Target, a bacterial helix-turn-helix protein: MTIPAHRIAFGERLRTLRRELGWSSQEAFAHHVGLDRTYISGLERGSRNPTLDVIVKLAHGLDVKPAELLSTIY

Starting nanobody, numbered sequentially along its chain: QVQLVESGGGLVQVGGSLRLSCVVSGSVSNVKSMGWYRQAPGKRREMVADIYSDGKIYYAGSVKGRFTISRDNAKKTSYLQMNNVKPEDTGVYYCRLTAKSRYWGQGTQVTVSS

This is the structural model for those sequences.
């Protein structure tokens, strides 16, 4: 297995929160947080390992605590 | 200091229209975007529409085709035209300005009645 379960869980959680909070497209959200759309896509698929700074940036863009993005990781 | 003042909220019938305005007072440089968010009771504040200085415009899927965001840079004003409103559009609508910092308005209530 090449993609760790925690990266899959993070990516699915990010996608869920993004859509629930009105960011219906990856492009809109990427533009909002100042990241590339392909990077957001990679995060959501679990193919990217975000740094702590990126996690904070994503949470700030969603107006949630970083803990909410990590809440499905055990 | 920067202040955002929303206006135009109120009661509107299902299928009706309402226009919200957000006026920015004070000095702010390098504005990246202005946007509209909403919060219904018991729910999180969600993005509705966002308009960027580069001309790009984004909408939440739930409002696309019904709402239109625009801005008048000379008047430092953002508008949200709400058409064909539905009960689920009820909530407090907040204006947001993003530059070096993020600024929020006080919110204006929109209530959609049948």
């Amino acid at each position: 297995m090449t993609i760790p379960a925690h990266r899959i869980a993070f990516g699915e959680r990010l996608r869920t929160l993004r859509r629930e909070l009105g960011w219906s497209s990856q492009e809109a959200f990427a533009h909002h947080v100042g990241l590339d759309r392909t990077y957001i896509s990679g995060l959501e698929r679990g193919s990217r390992n975000p740094t702590l700074d990126v996690i904070v940036k994503l949470a700030h863009g969603l107006d949630v605590k970083p803990a909410e993005l990590l809440s499905t990781i055990y | 200091q920067v202040q955002l003042v929303e206006s135009g909220g109120g009661l509107v019938q299902v299928g009706g229209s309402l226009r919200l305005s957000c006026v920015v007072s004070g000095s702010v440089s390098n504005v990246k975007s202005m946007g509209w968010y909403r919060q219904a009771p018991g729910k999180r504040r969600e993005m509705v529409a966002d308009i960027y200085s580069d001309g790009k415009i984004y909408y939440a899927g739930s409002v696309k085709g019904r709402f239109t965001i625009s801005r008048d840079n000379a008047k430092k004003t953002s508008y949200l035209q709400m058409n064909n409103v539905k009960p689920e559009d009820t909530g407090v609508y907040y204006c947001r300005l993003t530059a070096k910092s993020r600024y929020w308005g006080q919110g204006t209530q929109v209530t959609v009645s049948s």

All structures here are computer models, and every binding outcome is predicted from them rather than measured.

## Round 1: Tyr58Glu

What happens when Tyr58, in the binder's CDR2, becomes glutamate?

Result: Tyr58Glu is predicted to diminish binding greatly, and the starting design remains the parent sequence. The tyrosine lies against Glu27, Ala28 and His31 on a target helix. The variant cannot be placed reliably, so its contacts are unknown. Glutamate probably suits the site poorly because it gives up a broad aromatic surface and brings negative charge near the target's Glu27.

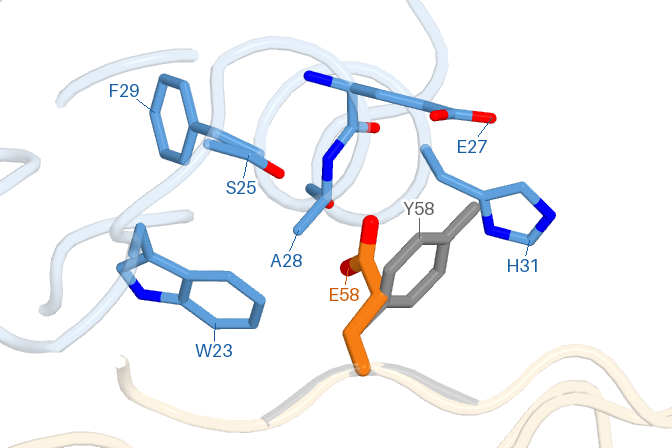
Tyr58Glu overlaid on the parent's pose near target Glu27, Ala28 and His31, with the old side chain gray, the new one orange and target residues blue. Here and below, any dashes link polar atoms that lie close in one sampled model; the description keeps to bonds found in a majority of the models.

## Round 2: Tyr52Ile

How does isoleucine compare with tyrosine at CDR2 position 52?

Result: Tyr52Ile is predicted to diminish binding and is not kept. Isoleucine still rests on the target's His31, and binder Arg45 gains a salt bridge to target Asp63. However, binder Met47, Lys56 and Tyr58 lose their packing against target Gly22, His31 and Glu27, respectively. A short, branched side chain may support the surrounding interface less well than a flat ring.

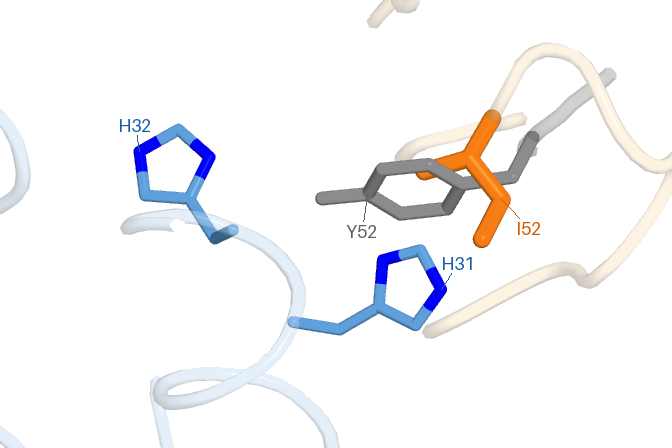
Tyr52Ile beside target His31 and His32.

## Round 3: Tyr52Leu

What does leucine do at the same binder position?

Result: Predicted binding diminishes with Tyr52Leu, so the tyrosine stays. No dependable pose emerges to show what replaces its contact with the target's His31. Taken with isoleucine, this suggests that hydrophobicity alone is insufficient here.

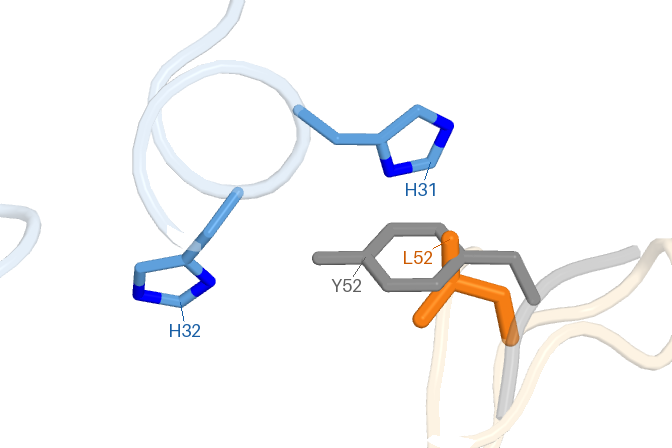
Tyr52Leu with target His31 and His32.

## Round 4: Asp54Gly

What follows from replacing the binder's Asp54, in CDR2, with glycine?

Result: Asp54Gly is predicted to diminish binding sharply and is dropped. Aspartate forms a hydrogen bond with the target's His31, whose ring is a good partner for a carboxylate. Glycine has no side chain to make that bond and may also loosen the loop, though the variant's pose is too uncertain to confirm either effect.

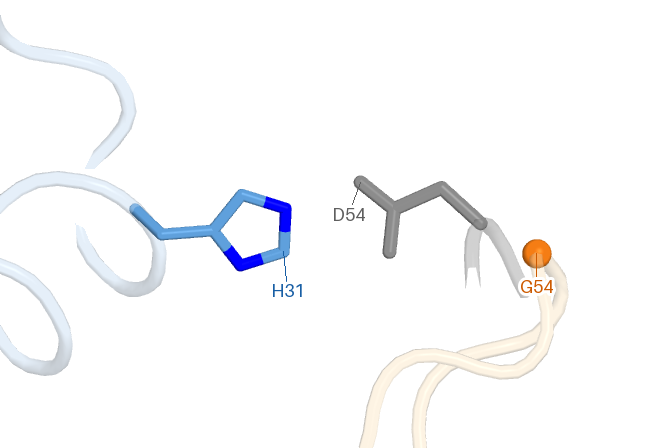
Asp54Gly near target His31.

## Round 5: Asp54Tyr

How does the binder fare with tyrosine at position 54?

Result: The models predict that Asp54Tyr diminishes binding, leaving the parent sequence unchanged. The hydrogen bond to target His31 gives way to a glancing contact. Binder Met47 and Tyr58 also come away from target Gly22 and Glu27, and binder Arg102 loses its salt bridge to target Asp63. Like glycine, tyrosine lacks the short acidic group that seems to suit this histidine.

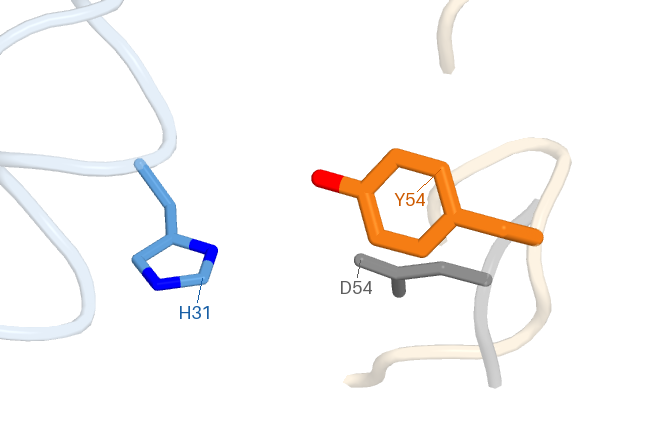
Asp54Tyr next to target His31.

## Round 6: Lys32Pro

What is the effect of proline in place of the binder's Lys32, in CDR1?

Result: A large drop in binding is predicted for Lys32Pro, which is discarded. The lysine donates a hydrogen bond to the backbone of the target's His32. Proline cannot donate one, and its rigid ring may reshape CDR1. Without a trustworthy pose, these explanations cannot be separated.

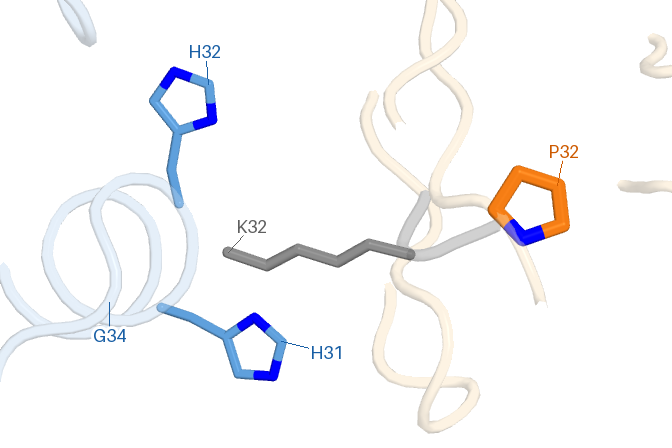
Lys32Pro overlaid on the parent's pose, with target His31, His32 and Gly34.

## Round 7: Lys56Tyr

What changes when Lys56 in the binder's CDR2 becomes tyrosine?

Result: Lys56Tyr is predicted to diminish binding severely, so lysine is retained. Its flexible chain lies along the target's His31, and its positive charge may complement the nearby target Glu27. A stiff, neutral ring could forfeit both advantages, but the variant has no reliable placement against which to check this.

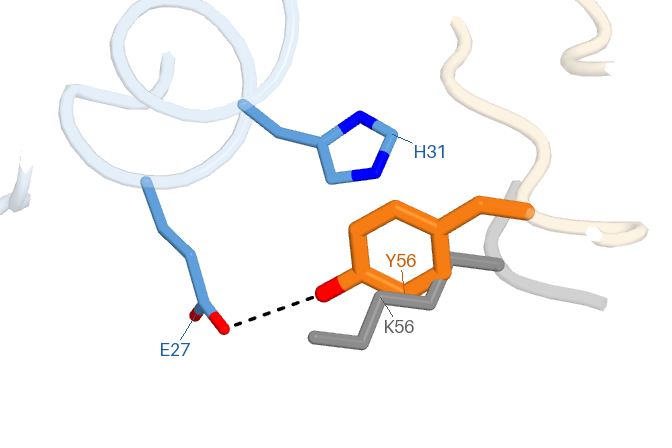
Lys56Tyr near target Glu27 and His31.

## Round 8: Thr98Glu

How does glutamate perform in place of Thr98, in the binder's CDR3?

Result: Thr98Glu is predicted to boost binding, and the variant becomes the parent sequence. Threonine makes no lasting contact with the target, while the longer glutamate just grazes target His60. Elsewhere, the binder's framework Arg44 gains a salt bridge to target Glu20, and binder Tyr58 leaves target Glu27. The benefit may be indirect, since so light a touch hardly explains it.

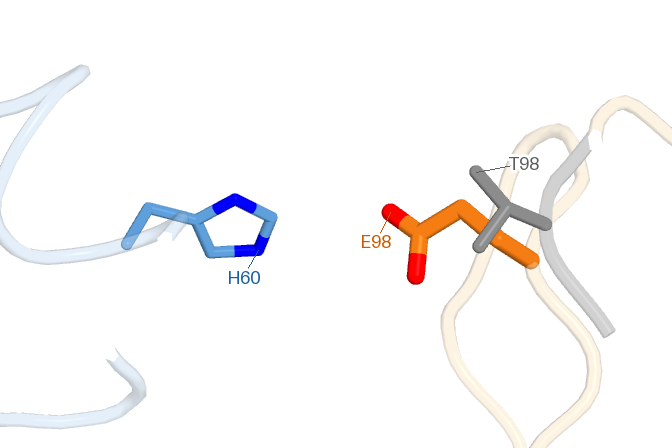
Thr98Glu beside target His60.

## Round 9: Arg102Lys

What comes of exchanging arginine for lysine at CDR3 position 102?

Result: The models predict a boost in binding from Arg102Lys, which is carried forward with Thr98Glu. Lysine preserves the hydrogen bond to the backbone of target His60 and the salt bridge to target Asp63. Relative to the parent's model, binder Arg96 gains a salt bridge to Asp63, binder Lys32 bonds to the target's His32 backbone, and binder Tyr58 regains target Glu27. The slimmer lysine may supply the same charge while letting its neighbors settle more comfortably.

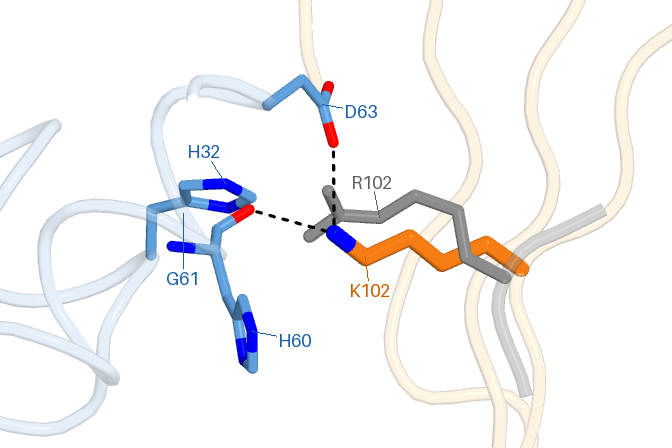
Arg102Lys with target His32, His60, Gly61 and Asp63.

## Round 10: Tyr52Asn

How does a small polar residue, asparagine, behave at binder position 52?

Result: Tyr52Asn is predicted to diminish binding greatly and is set aside. In the current parent sequence, tyrosine leans on target His31 and hydrogen-bonds to target His32. Asparagine touches and bonds to His31 but does not engage His32. Binder Asp50 gains contact with target Trp23, while binder Lys32 and Tyr58 lose their links to target His32 and Glu27. The new bond apparently cannot make up for the tyrosine's reach and surface.

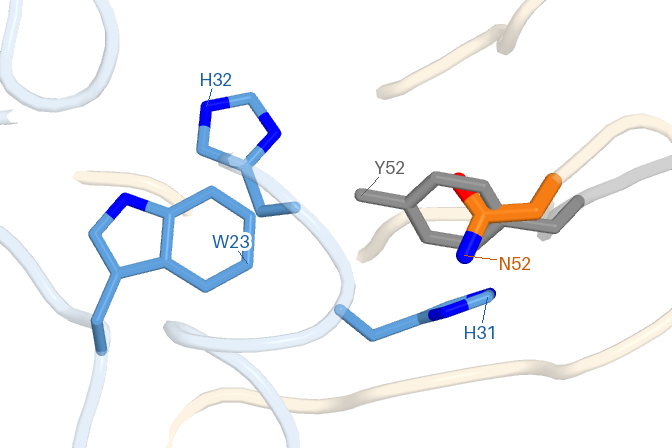
Tyr52Asn among target Trp23, His31 and His32.

## Round 11: Tyr52Asp

What about aspartate at that position?

Result: Predicted binding diminishes steeply with Tyr52Asp, and the parent sequence stands. Aspartate hydrogen-bonds to target His31, but the tyrosine's packing and its bond to target His32 are gone. Binder Lys32, Lys56 and Tyr58 also let go of target His32, His31 and Glu27, respectively. Again, a short side chain seems unable to span the neighboring histidines.

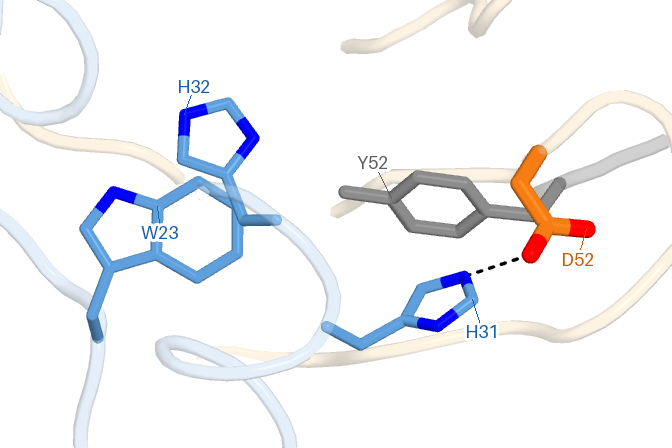
Tyr52Asp with target Trp23, His31 and His32.

## Round 12: Asp50Ala

What happens when the binder's Asp50, in CDR2, is shortened to alanine?

Result: Asp50Ala is predicted to boost binding and joins the parent sequence. Aspartate only brushes target Trp23 and His32, and alanine makes no consistent target contact. Binder Lys32 loses its bond to the target's His32 backbone, and binder Tyr58 loses target Glu27, so added contacts do not explain the gain. One possibility is that alanine avoids the cost of partly burying an unpaired charge beside the tryptophan.

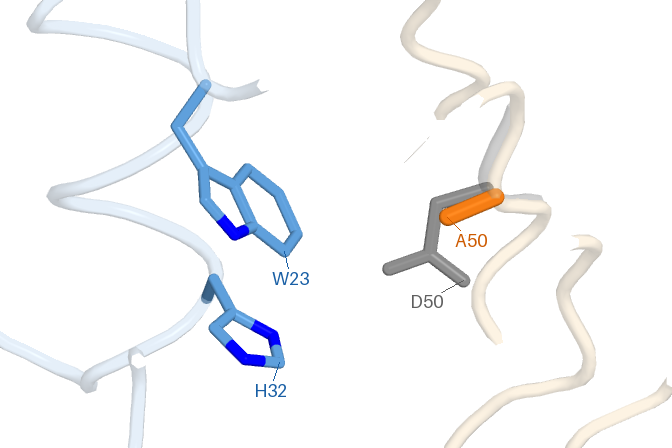
Asp50Ala near target Trp23 and His32.

## Round 13: Ser101Asp

What does aspartate do in place of Ser101, in the binder's CDR3?

Result: Ser101Asp is predicted to leave binding essentially unchanged and is not adopted. Neither side chain keeps up any contact with the target, so the added charge probably has little to act on.

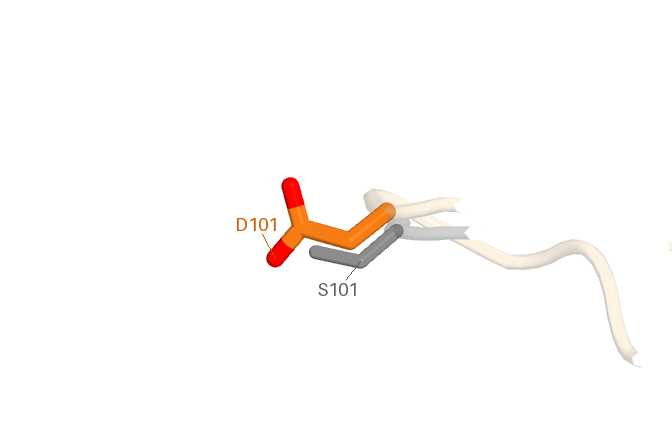
Ser101Asp, with no target residue close enough to be drawn.

## Round 14: Asp54Tyr

How does tyrosine at binder position 54 fare in the updated parent sequence?

Result: Here Asp54Tyr is predicted to diminish binding greatly, and aspartate stays. The hydrogen bond to target His31 disappears, and tyrosine finds no stable contact of its own. Binder Tyr52 stops packing against target His32, as does binder Lys56 against target His31. The aspartate may therefore help position its CDR2 neighbors too.

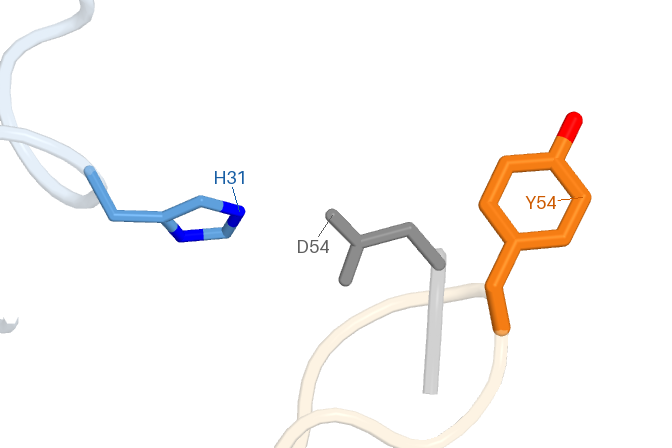
Asp54Tyr near target His31.

## Round 15: Lys56Tyr

What does tyrosine at binder position 56 do in this same background?

Result: Once more, Lys56Tyr is predicted to diminish binding sharply and is rejected. The parent's lysine rests against target His31, whereas the variant's pose is again unresolved. The repeated outcome suggests a local preference for lysine's flexibility or charge.

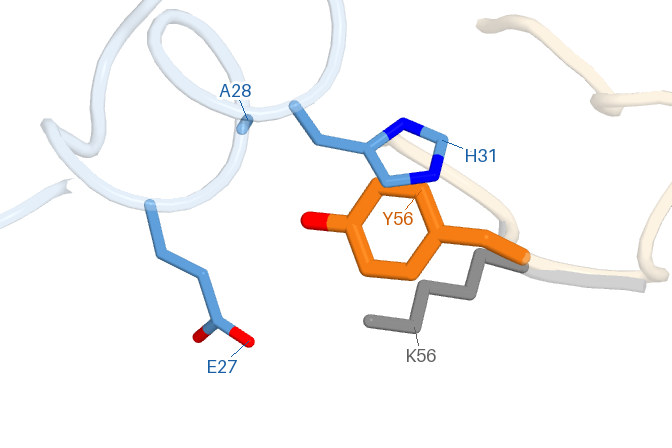
Lys56Tyr overlaid on the parent's pose, with target Glu27, Ala28 and His31.

## Round 16: Tyr52Trp

How does a larger aromatic residue, tryptophan, compare at binder position 52?

Result: The prediction for Tyr52Trp is greatly diminished binding, so it is not kept. Tryptophan contacts target His31 and His32 and adds target Trp23, but lacks the tyrosine's hydrogen bond to His32. Binder Tyr58 shifts off target His31 to pack against Trp23 and hydrogen-bond with target Ser24. Meanwhile, binder Met47 leaves target Gly22, and binder Gly61 loses its backbone bond to Ser24. The larger ring seems to rearrange the interface at a cost that the new contacts do not repay.

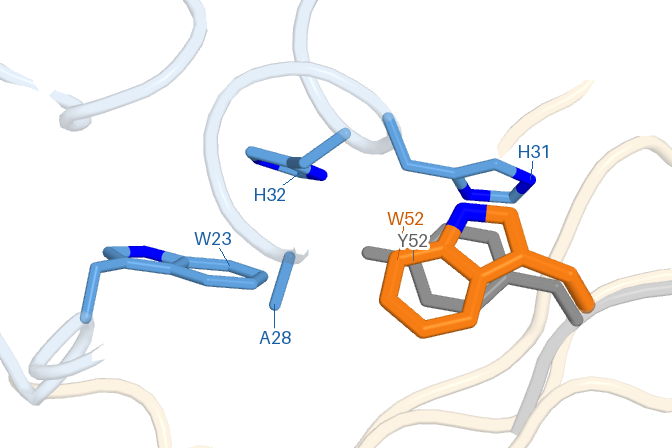
Tyr52Trp among target Trp23, Ala28, His31 and His32.

## Round 17: Tyr58Met

What is the effect of methionine at binder position 58?

Result: Tyr58Met is predicted to diminish binding substantially, and the parent sequence is retained. Methionine touches target Ala28 and His31 just as tyrosine does, so the contacts do not explain the large loss. Together with the glutamate result, it suggests that a rigid, flat ring matters here.

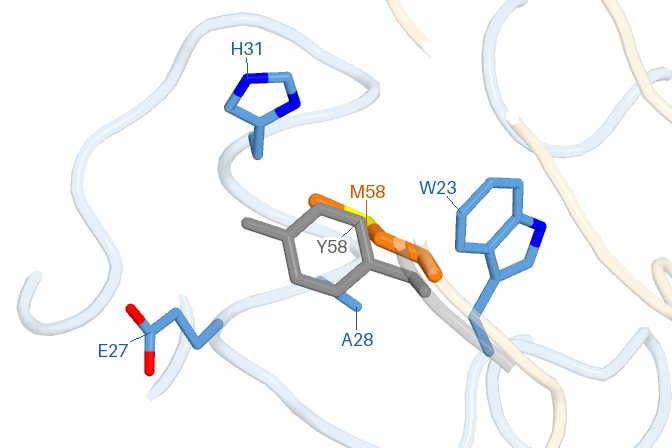
Tyr58Met with target Trp23, Glu27, Ala28 and His31.

## The resulting design

The best design carries Asp50Ala+Thr98Glu+Arg102Lys. It is predicted to bind far better than the starting nanobody, and its interface is modeled with confidence.

Final sequence: QVQLVESGGGLVQVGGSLRLSCVVSGSVSNVKSMGWYRQAPGKRREMVAAIYSDGKIYYAGSVKGRFTISRDNAKKTSYLQMNNVKPEDTGVYYCRLEAKSKYWGQGTQVTVSS

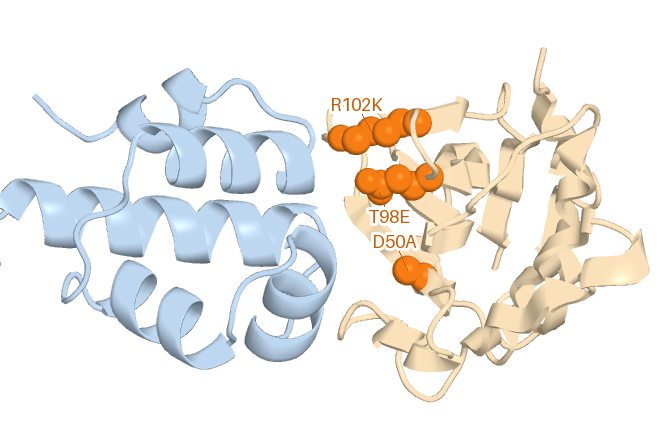
The whole final complex, with the target pale blue, the binder pale orange and the side chains that differ from the start as orange spheres.

## What this target wants from a binder

The predictions favor a closely fitted CDR2 around the target's His31 and His32. On the binder, that means tyrosine at 52 to span the histidines, aspartate at 54 to hydrogen-bond with His31, lysine at 56 to lie along it, and tyrosine at 58 to cover target Ala28 and His31. Alanine is preferred to aspartate at binder position 50.

In CDR3, the models favor positive charge facing target Asp63, supplied by binder Arg96 and Lys102, with the lysine also bonding to the target's His60 backbone. Glutamate is preferred to threonine at binder position 98, while serine and aspartate perform alike at 101.

The binder's framework completes the modeled interface, although no substitution tests it. Its Arg44, Glu46 and Met47 gather around target Leu21, with Arg44 also pairing with target Glu68 despite the like charge of target Arg13 nearby. Binder Met47, Ala60 and Gly61 hold the target loop from Gly22 to Ser24.

The predictions argue against proline at binder position 32, smaller or bulkier replacements at 52, glycine or tyrosine at 54, tyrosine at 56, and glutamate or methionine at 58. Overall, they favor preserving the fit around the target's histidines and making modest changes at its edges.